Client: How does a binder grip a helical surface where small hydrophobic patches lie among acidic and basic side chains? My target is a DUF1643 domain-containing protein from Oscillospiraceae.

Its sequence is: MPNNNPGNTNVLTGNMKTTAVFSRDGKYRYLLEKEWDETLPKAAIIMIQAGTADTVKMDTTTMLCVTNACDNSFGSISILNLFSSIHSDIPLSDKVNNAMIVRCCDEADKIIFAFGKGKQHLERKLEVLKMLEGYKEKFCCIADKRGRTLFHPLAPQVRREWILVPFQNEVNT

My starting minibinder is: MKRRLRREIKRLREALTEFFLAVAGELNEIAEKLEKSGISDEKKKRLLDLMNEAFIAPQKASFKKVKELEKAVE

Backbone model:
């Protein structure tokens, strides 16, 4: 008896569109975005400083963002940073990065703050929060199972599982 | 007809995005000159903050109107 589904398998195919926006000289990355299901909600994540991942190469942080966004039922993630410089000193002003943050956060259904607590880069953290003040209903951050919040994706406590909770602007505690 | 209108509104959103990125690029060039200007760090920060405010609010307002258009053709 011929079987039109030999081996009793379920064949699935998928696509992932990657969009990256760099400065012309390649020193700054303003966006790394991955999309796999346009029917699902969009996430934007704001971390500290741009890494080297591009449209082909994936770094550990990018892989964790995609995997955990997928596990949280998102269909895309826009990876943004407080600072867009990849290998250089942090510039005093980065207006193109600011414009990209606002654009992506406006389009997103959730904005994930993932730049850690404390005084490190506090002025820039507060600047970004001020830019996004009209989007507070979308604000969330990464928590662990013990209820600590505002983790970066590389933190050991949250690498394998994100718990997304409302973000209440507690960057200086 | 609705699908054609949705596609045109998407193109508008893309055009506005390109416009504000271009404005931000020009502001970055001005900010670089400000860094080399010799004025005080306090005044530089104030001027950079004003430049940021002058373009961020219009950008958000434009995207809000695009969202209103998207809802209207829904």
């Amino acid at each position: 008896m011929p079987n039109n589904n030999p081996g009793n398998t379920n064949v699935l195919t998928g696509n992932m569109k990657t969009t990256a926006v760099f400065s012309r000289d390649g020193k700054y990355r303003y966006l790394l975005e991955k999309e796999w299901d346009e029917t699902l909600p969009k996430a934007a994540i704001i971390m500290i400083q741009a890494g080297t991942a591009d449209t082909v190469k994936m770094d550990t942080t990018t892989m964790l963002c995609v995997t955990n966004a997928c596990d949280n039922s998102f269909g895309s993630i826009s990876i943004l940073n407080l600072f867009s410089s990849i290998h250089s000193d942090i510039p005093l002003s980065d207006k193109v990065n600011n414009a990209m943050i606002v654009r992506c956060c406006d389009e997103a259904d959730k904005i994930i703050f993932a730049f850690g607590k404390g005084k490190q880069h506090l002025e820039r953290k507060l600047e970004v929060l001020k830019m996004l003040e009209g989007y507070k209903e979308k604000f969330c951050c990464i928590a662990d199972k013990r209820g600590r919040t505002l983790f970066h994706p590389l933190a050991p406590q949250v690498r394998r599982e994100w718990i997304l909770v409302p973000f209440q602007n507690e960057v200086n505690t | 007809m609705k699908r054609r209108l949705r596609r045109e509104i998407k193109r508008l959103r893309e055009a506005l995005t390109e416009f504000f990125l271009a404005v931000a690029g020009e502001l970055n060039e001005i900010a670089e000159k400000l860094e080399k200007s010799g004025i005080s760090d306090e005044k530089k920060k104030r001027l950079l903050d004003l430049m940021n405010e002058a373009f961020i609010a219009p950008q958000k307002a434009s995207f809000k109107k695009v969202k209103e258009l998207e809802k209207a053709v829904e």

Consultant: The binder has 74 residues, so every higher number here belongs to the target. Structures and outcomes alike come from computation, not from an assay. Each design is compared with the incumbent, the best one so far.

Client: Is the effect of Leu21Phe on affinity positive, negative, or null?

Consultant: Positive, as predicted here. On helix 1, leucine rests against target Met100, while phenylalanine also reaches Val96 and Ala99, probably covering that hydrophobic patch better. Binder Asn28 gains a hydrogen bond to Asp94 too. This design becomes the incumbent.

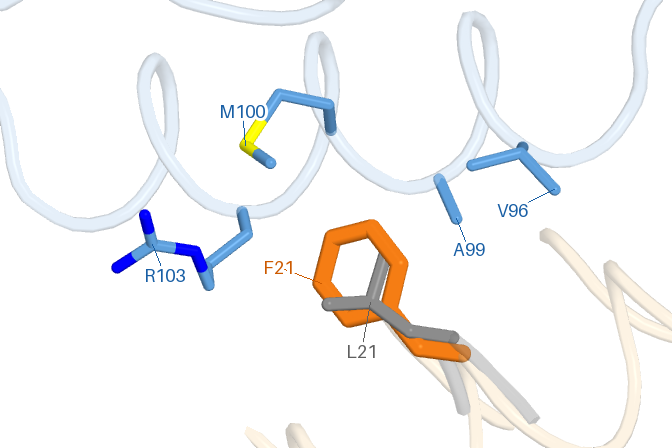
Leu21Phe beside Val96, Ala99 and Met100, with the old side chain gray, the new orange and target residues blue. The close-ups each come from a single predicted structure, whose polar contacts are dashed; the description keeps to bonds found in a majority of the models.

Client: Suppose Lys60Glu were present. Would this be a poorer binder?

Consultant: Yes, a far poorer one in the model. From helix 2, lysine touches target Val102 and Tyr135 and hydrogen-bonds to the backbone of Met131 and Glu133. Glutamate cannot donate those bonds, which may be why no reliable complex emerges.

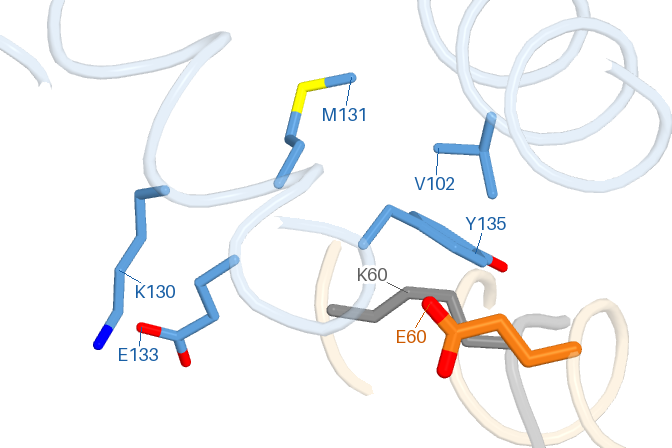
Lys60Glu near target Met131, Glu133 and Tyr135.

Client: Does Glu53Asp retain, exceed, or fall short of the incumbent's binding?

Consultant: It is predicted to retain it. Either acid on helix 2 forms a salt bridge with target Lys130, so length seems unimportant. Glu53 stays.

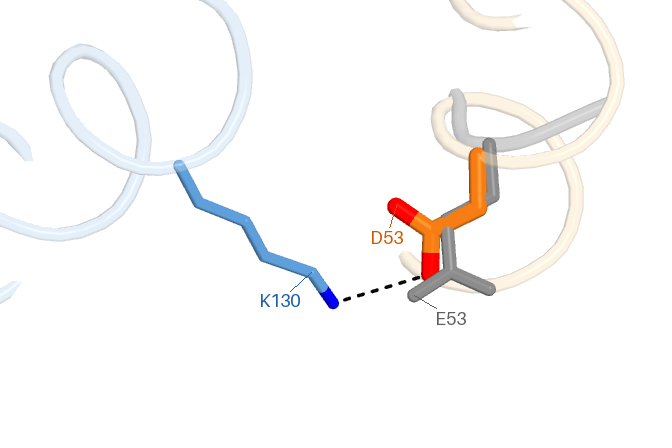
Glu53Asp beside target Lys130.

Client: Gln59Arg: good idea or bad idea for binding?

Consultant: Bad idea; computed binding drops sharply. This helix 2 glutamine lies against target Ala99 and Val102, hydrogen-bonding to the Ala99 backbone. With arginine, the binder's placement becomes uncertain. Extra bulk, or positive charge near target Arg103, could be responsible.

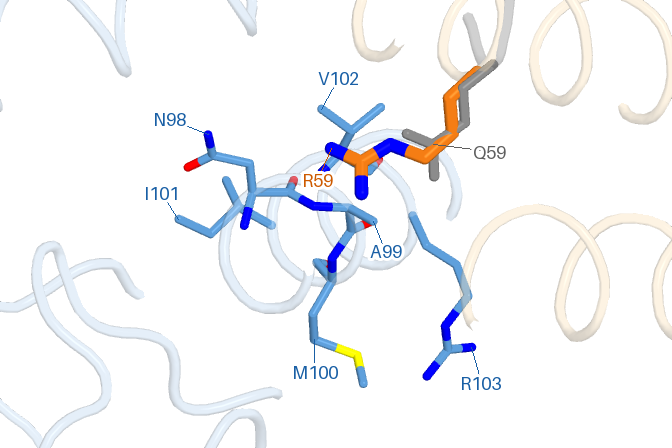
Gln59Arg near target Ala99, Val102 and Arg103.

Client: Would Thr17Val, Ala24Gly and Lys67Arg together strengthen the grip?

Consultant: Yes, the modelled grip strengthens. On helix 1, Val17 keeps threonine's contact with target Arg103, while Gly24 largely gives up alanine's packing against Lys95 and Val96. On helix 2, Arg67 keeps the Asp106 salt bridge, loses lysine's other contacts there, and sheds a like-charge approach to Lys138.

Elsewhere, binder Arg13 gains packing against Glu107, while Phe21 loses Val96, Leu48 loses Ser93 and Lys60 loses Val102. No single mutation can take the credit, and all three join Phe21 in the incumbent.

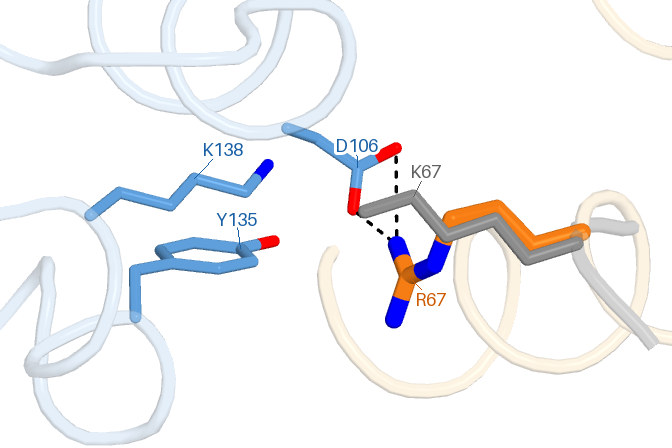
Lys67Arg near target Asp106, Tyr135 and Lys138.

Client: Is the effect of Glu35Lys positive, negative, or null?

Consultant: Negative for predicted affinity. Both side chains on helix 1 only graze target Leu92, so the contacts don't explain the loss.

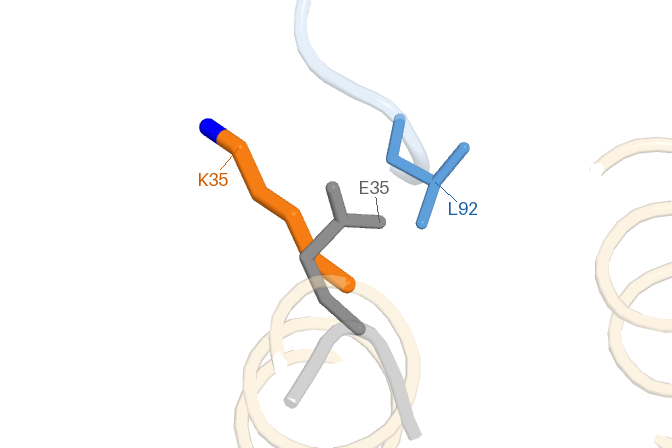
Glu35Lys beside target Leu92.

Client: Suppose Phe20Leu, Leu27Phe and Arg67Gln were present. Would binding be poorer?

Consultant: Yes, it is expected to be much poorer. In the incumbent, Phe20 skims target Ala99 and Leu27 leans on Lys95, both from helix 1, while Arg67 pairs with Asp106. Glutamine removes that positive charge, but with three mutations and no dependable structure, the cause remains open.

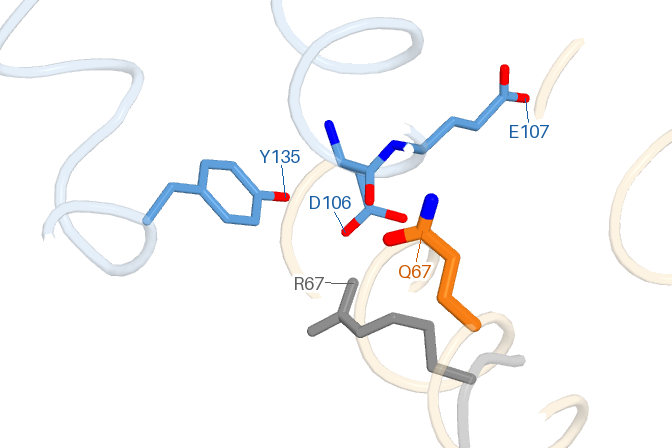
Arg67Gln near target Asp106, Glu107 and Tyr135.

Client: Does Gly25Glu retain, exceed, or fall short of the incumbent's binding?

Consultant: It falls short in the prediction. This helix 1 glycine hardly reaches target Val96, whereas glutamate packs against it, and binder Leu48 regains Ser93. Placing a carboxylate by a hydrophobic side chain may cost more than the packing returns.

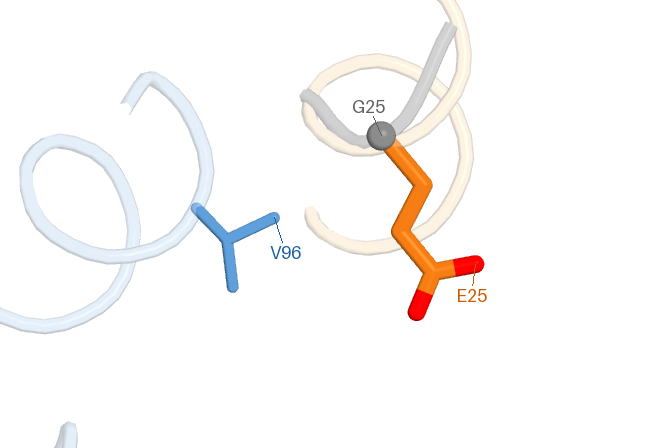
Gly25Glu beside target Val96.

Client: Lys45Gln, Phe55Val and Arg67Ile: good idea or bad?

Consultant: Bad; predicted binding falls steeply. Along helix 2, Lys45 pairs with target Glu123, Phe55 covers Lys95 and Ala99, and Arg67 pairs with Asp106. Without both charges and the ring, the design finds no convincing position, though their separate costs are unknown.

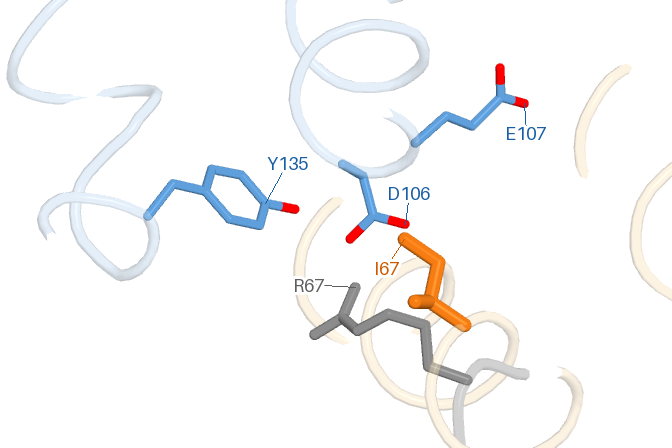
Arg67Ile near target Asp106, Glu107 and Tyr135.

Client: Would Arg13Glu strengthen the grip?

Consultant: No, it weakens the computed grip. From helix 1, arginine forms salt bridges with target Asp106 and Glu107. Glutamate loses them and sits close to Asp106, presumably exchanging attraction for repulsion.

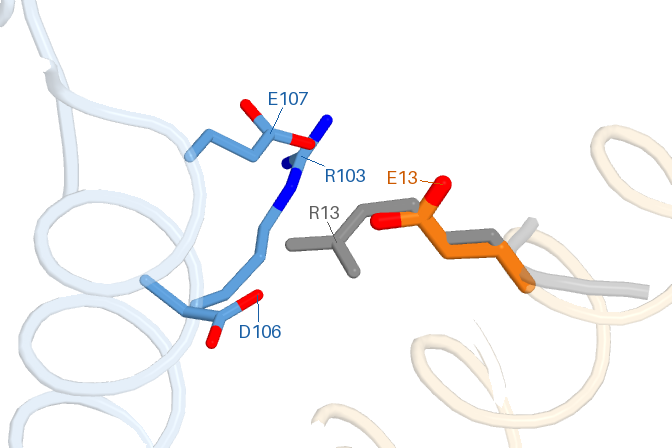
Arg13Glu near target Arg103, Asp106 and Glu107.

Client: Is the effect of Glu53Ala positive, negative, or null?

Consultant: About null, by the prediction. The salt bridge to target Lys130 disappears, as does packing of binder Arg13 against Glu107 and Lys45 against Glu123. That bridge apparently contributes little, perhaps because water competes for both charges. The incumbent stays.

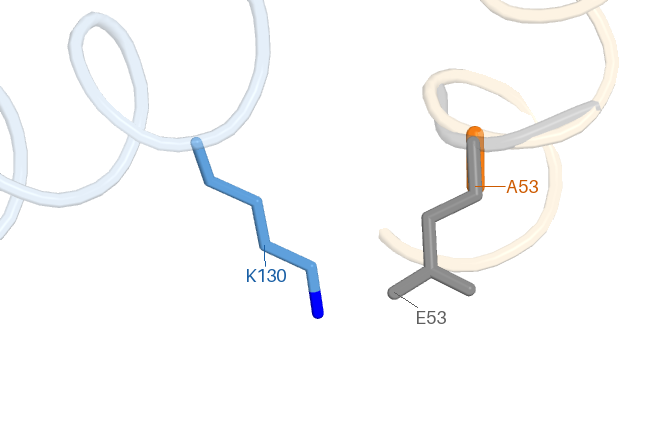
Glu53Ala beside target Lys130.

Client: Suppose Arg13Lys, Lys60Ala and Arg67Gln were present. Would this be a poorer binder?

Consultant: Yes, a far poorer one, the model says, with no trustworthy complex. Lys13 keeps the charge that pairs with target Asp106 and Glu107, but alanine cannot supply Lys60's hydrogen bonds, nor glutamine Arg67's salt bridge. Any of the three may contribute.

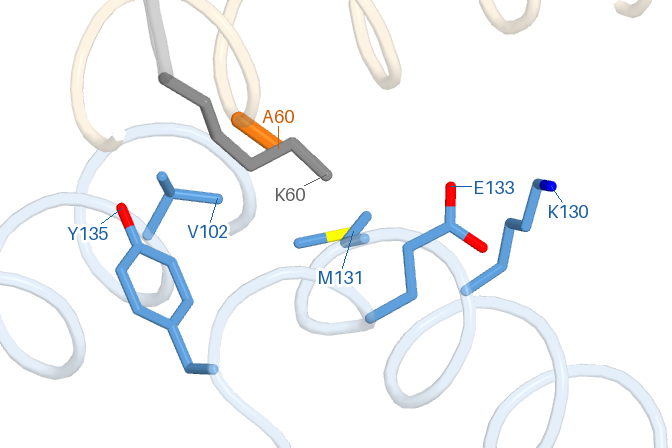
Lys60Ala near target Met131, Glu133 and Tyr135.

Client: Does a design with Gln59Glu, Lys60Gln and Arg67Leu retain, exceed, or fall short of the incumbent's binding?

Consultant: It is predicted to fall far short, and its contacts are unresolved. The original residues bond to the target backbone at Ala99, Met131 and Glu133 and pair with Asp106. The replacements remove donors and make helix 2 more negative, plausibly a poor match for carbonyls and carboxylates.

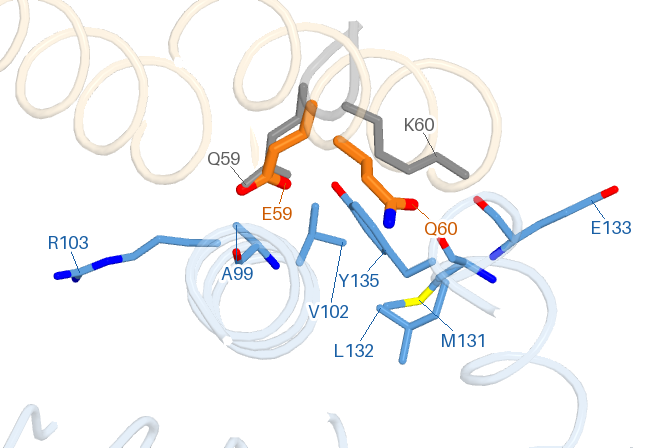
Gln59Glu and Lys60Gln near target Ala99, Met131 and Glu133.

Client: Phe20Met, Asp49Glu and Phe55Ile: good idea or bad?

Consultant: Bad; modelled binding plunges, leaving no clear arrangement. Phe20 only brushes target Ala99, and position 49, near Glu127 in the incumbent, stays acidic. Losing Phe55's ring against Lys95 and Ala99 is therefore a reasonable suspect, although no design isolates it.

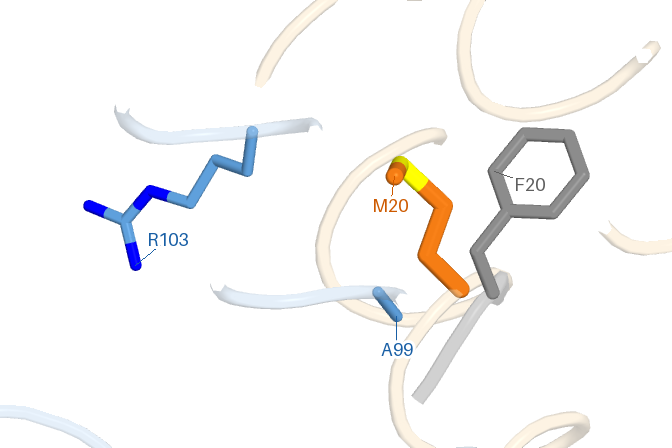
Phe20Met near target Ala99 and Arg103.

Client: Would Phe20His, Gly24Met and Asn52Leu strengthen the grip?

Consultant: No, the predicted grip weakens greatly, and the new contacts can't be read reliably. On helix 2, Asn52 touches target Lys95 and makes a hydrogen bond to Asn98 that leucine's side chain cannot. Methionine adds bulk by Lys95 and Val96, and histidine adds polarity by Ala99. Each could hurt.

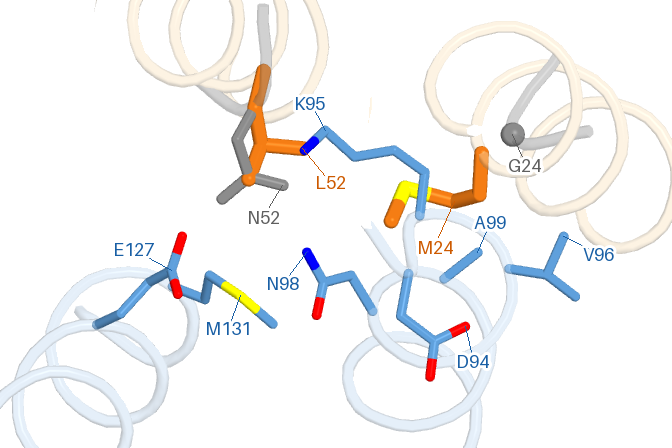
Asn52Leu and Gly24Met near target Lys95, Val96 and Asn98.

Client: Is the effect of Lys45Asp positive, negative, or null?

Consultant: Strongly negative for computed affinity. Lysine lies along target Glu123 and forms a salt bridge with it. With aspartate, no credible complex appears, probably because a short acid loses that contact and repels Glu123.

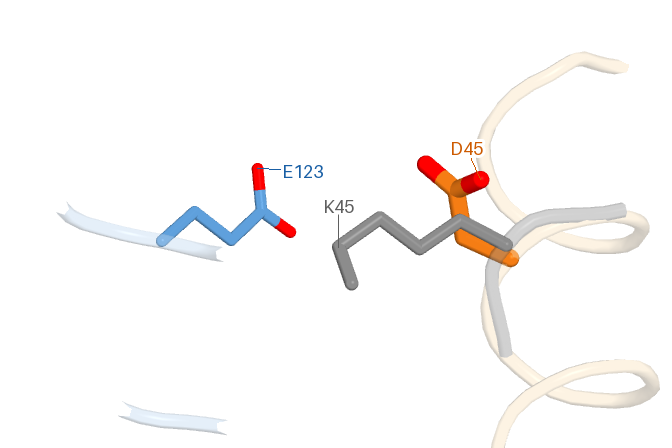
Lys45Asp beside target Glu123.

Client: Suppose Gly24Tyr were present. Would binding be poorer?

Consultant: Yes, far poorer in the prediction. Glycine scarcely meets target Lys95 and Val96, yet alanine already packs against them. Tyrosine likely has no room, consistent with the binder finding no settled position.

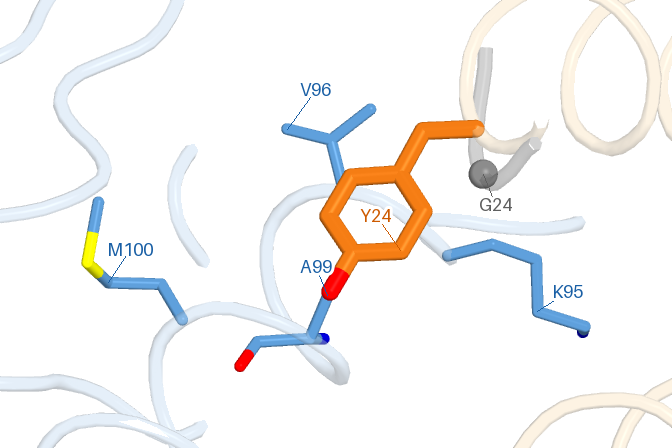
Gly24Tyr near target Lys95, Val96 and Ala99.

Client: Which design is best overall?

Consultant: The one carrying Thr17Val, Leu21Phe, Ala24Gly and Lys67Arg. It is predicted to bind far better than the start, with a confidently modelled interface.

Its sequence is: MKRRLRREIKRLREALVEFFFAVGGELNEIAEKLEKSGISDEKKKRLLDLMNEAFIAPQKASFKKVRELEKAVE

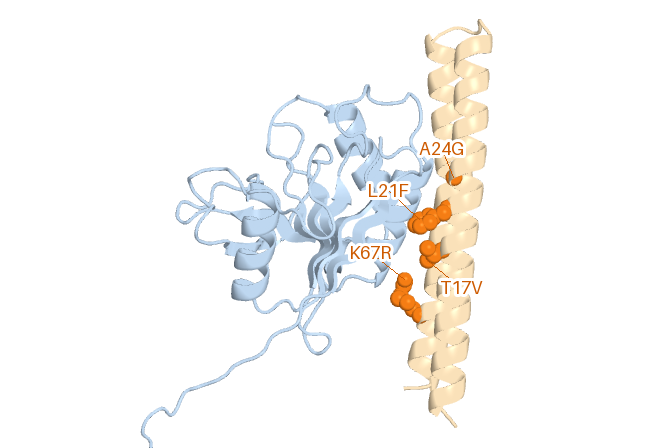
The final complex, with the target pale blue, the binder pale orange and side chains differing from the start as orange spheres.

Client: So what does this target want from a binder?

Consultant: The predictions favor a hydrophobic center flanked by positive charges. In the center, they prefer phenylalanine to leucine at binder position 21, over target Ala99 and Met100. Binder Phe55, Ile56 and Phe63 supply further packing and Asn52 a hydrogen bond, though none is varied alone.

Around that center, they favor Arg13 by target Asp106 and Glu107, Lys45 by Glu123, and Gln59 and Lys60 as donors to the target backbone. Arg67 pairs with Asp106, but its support comes only from combined mutations. Position 53 accepts either acid or alanine.

They argue against acids at binder positions 13, 25, 45 and 60, arginine at 59, lysine at 35, and bulk at 24, where a very small residue seems to fit best.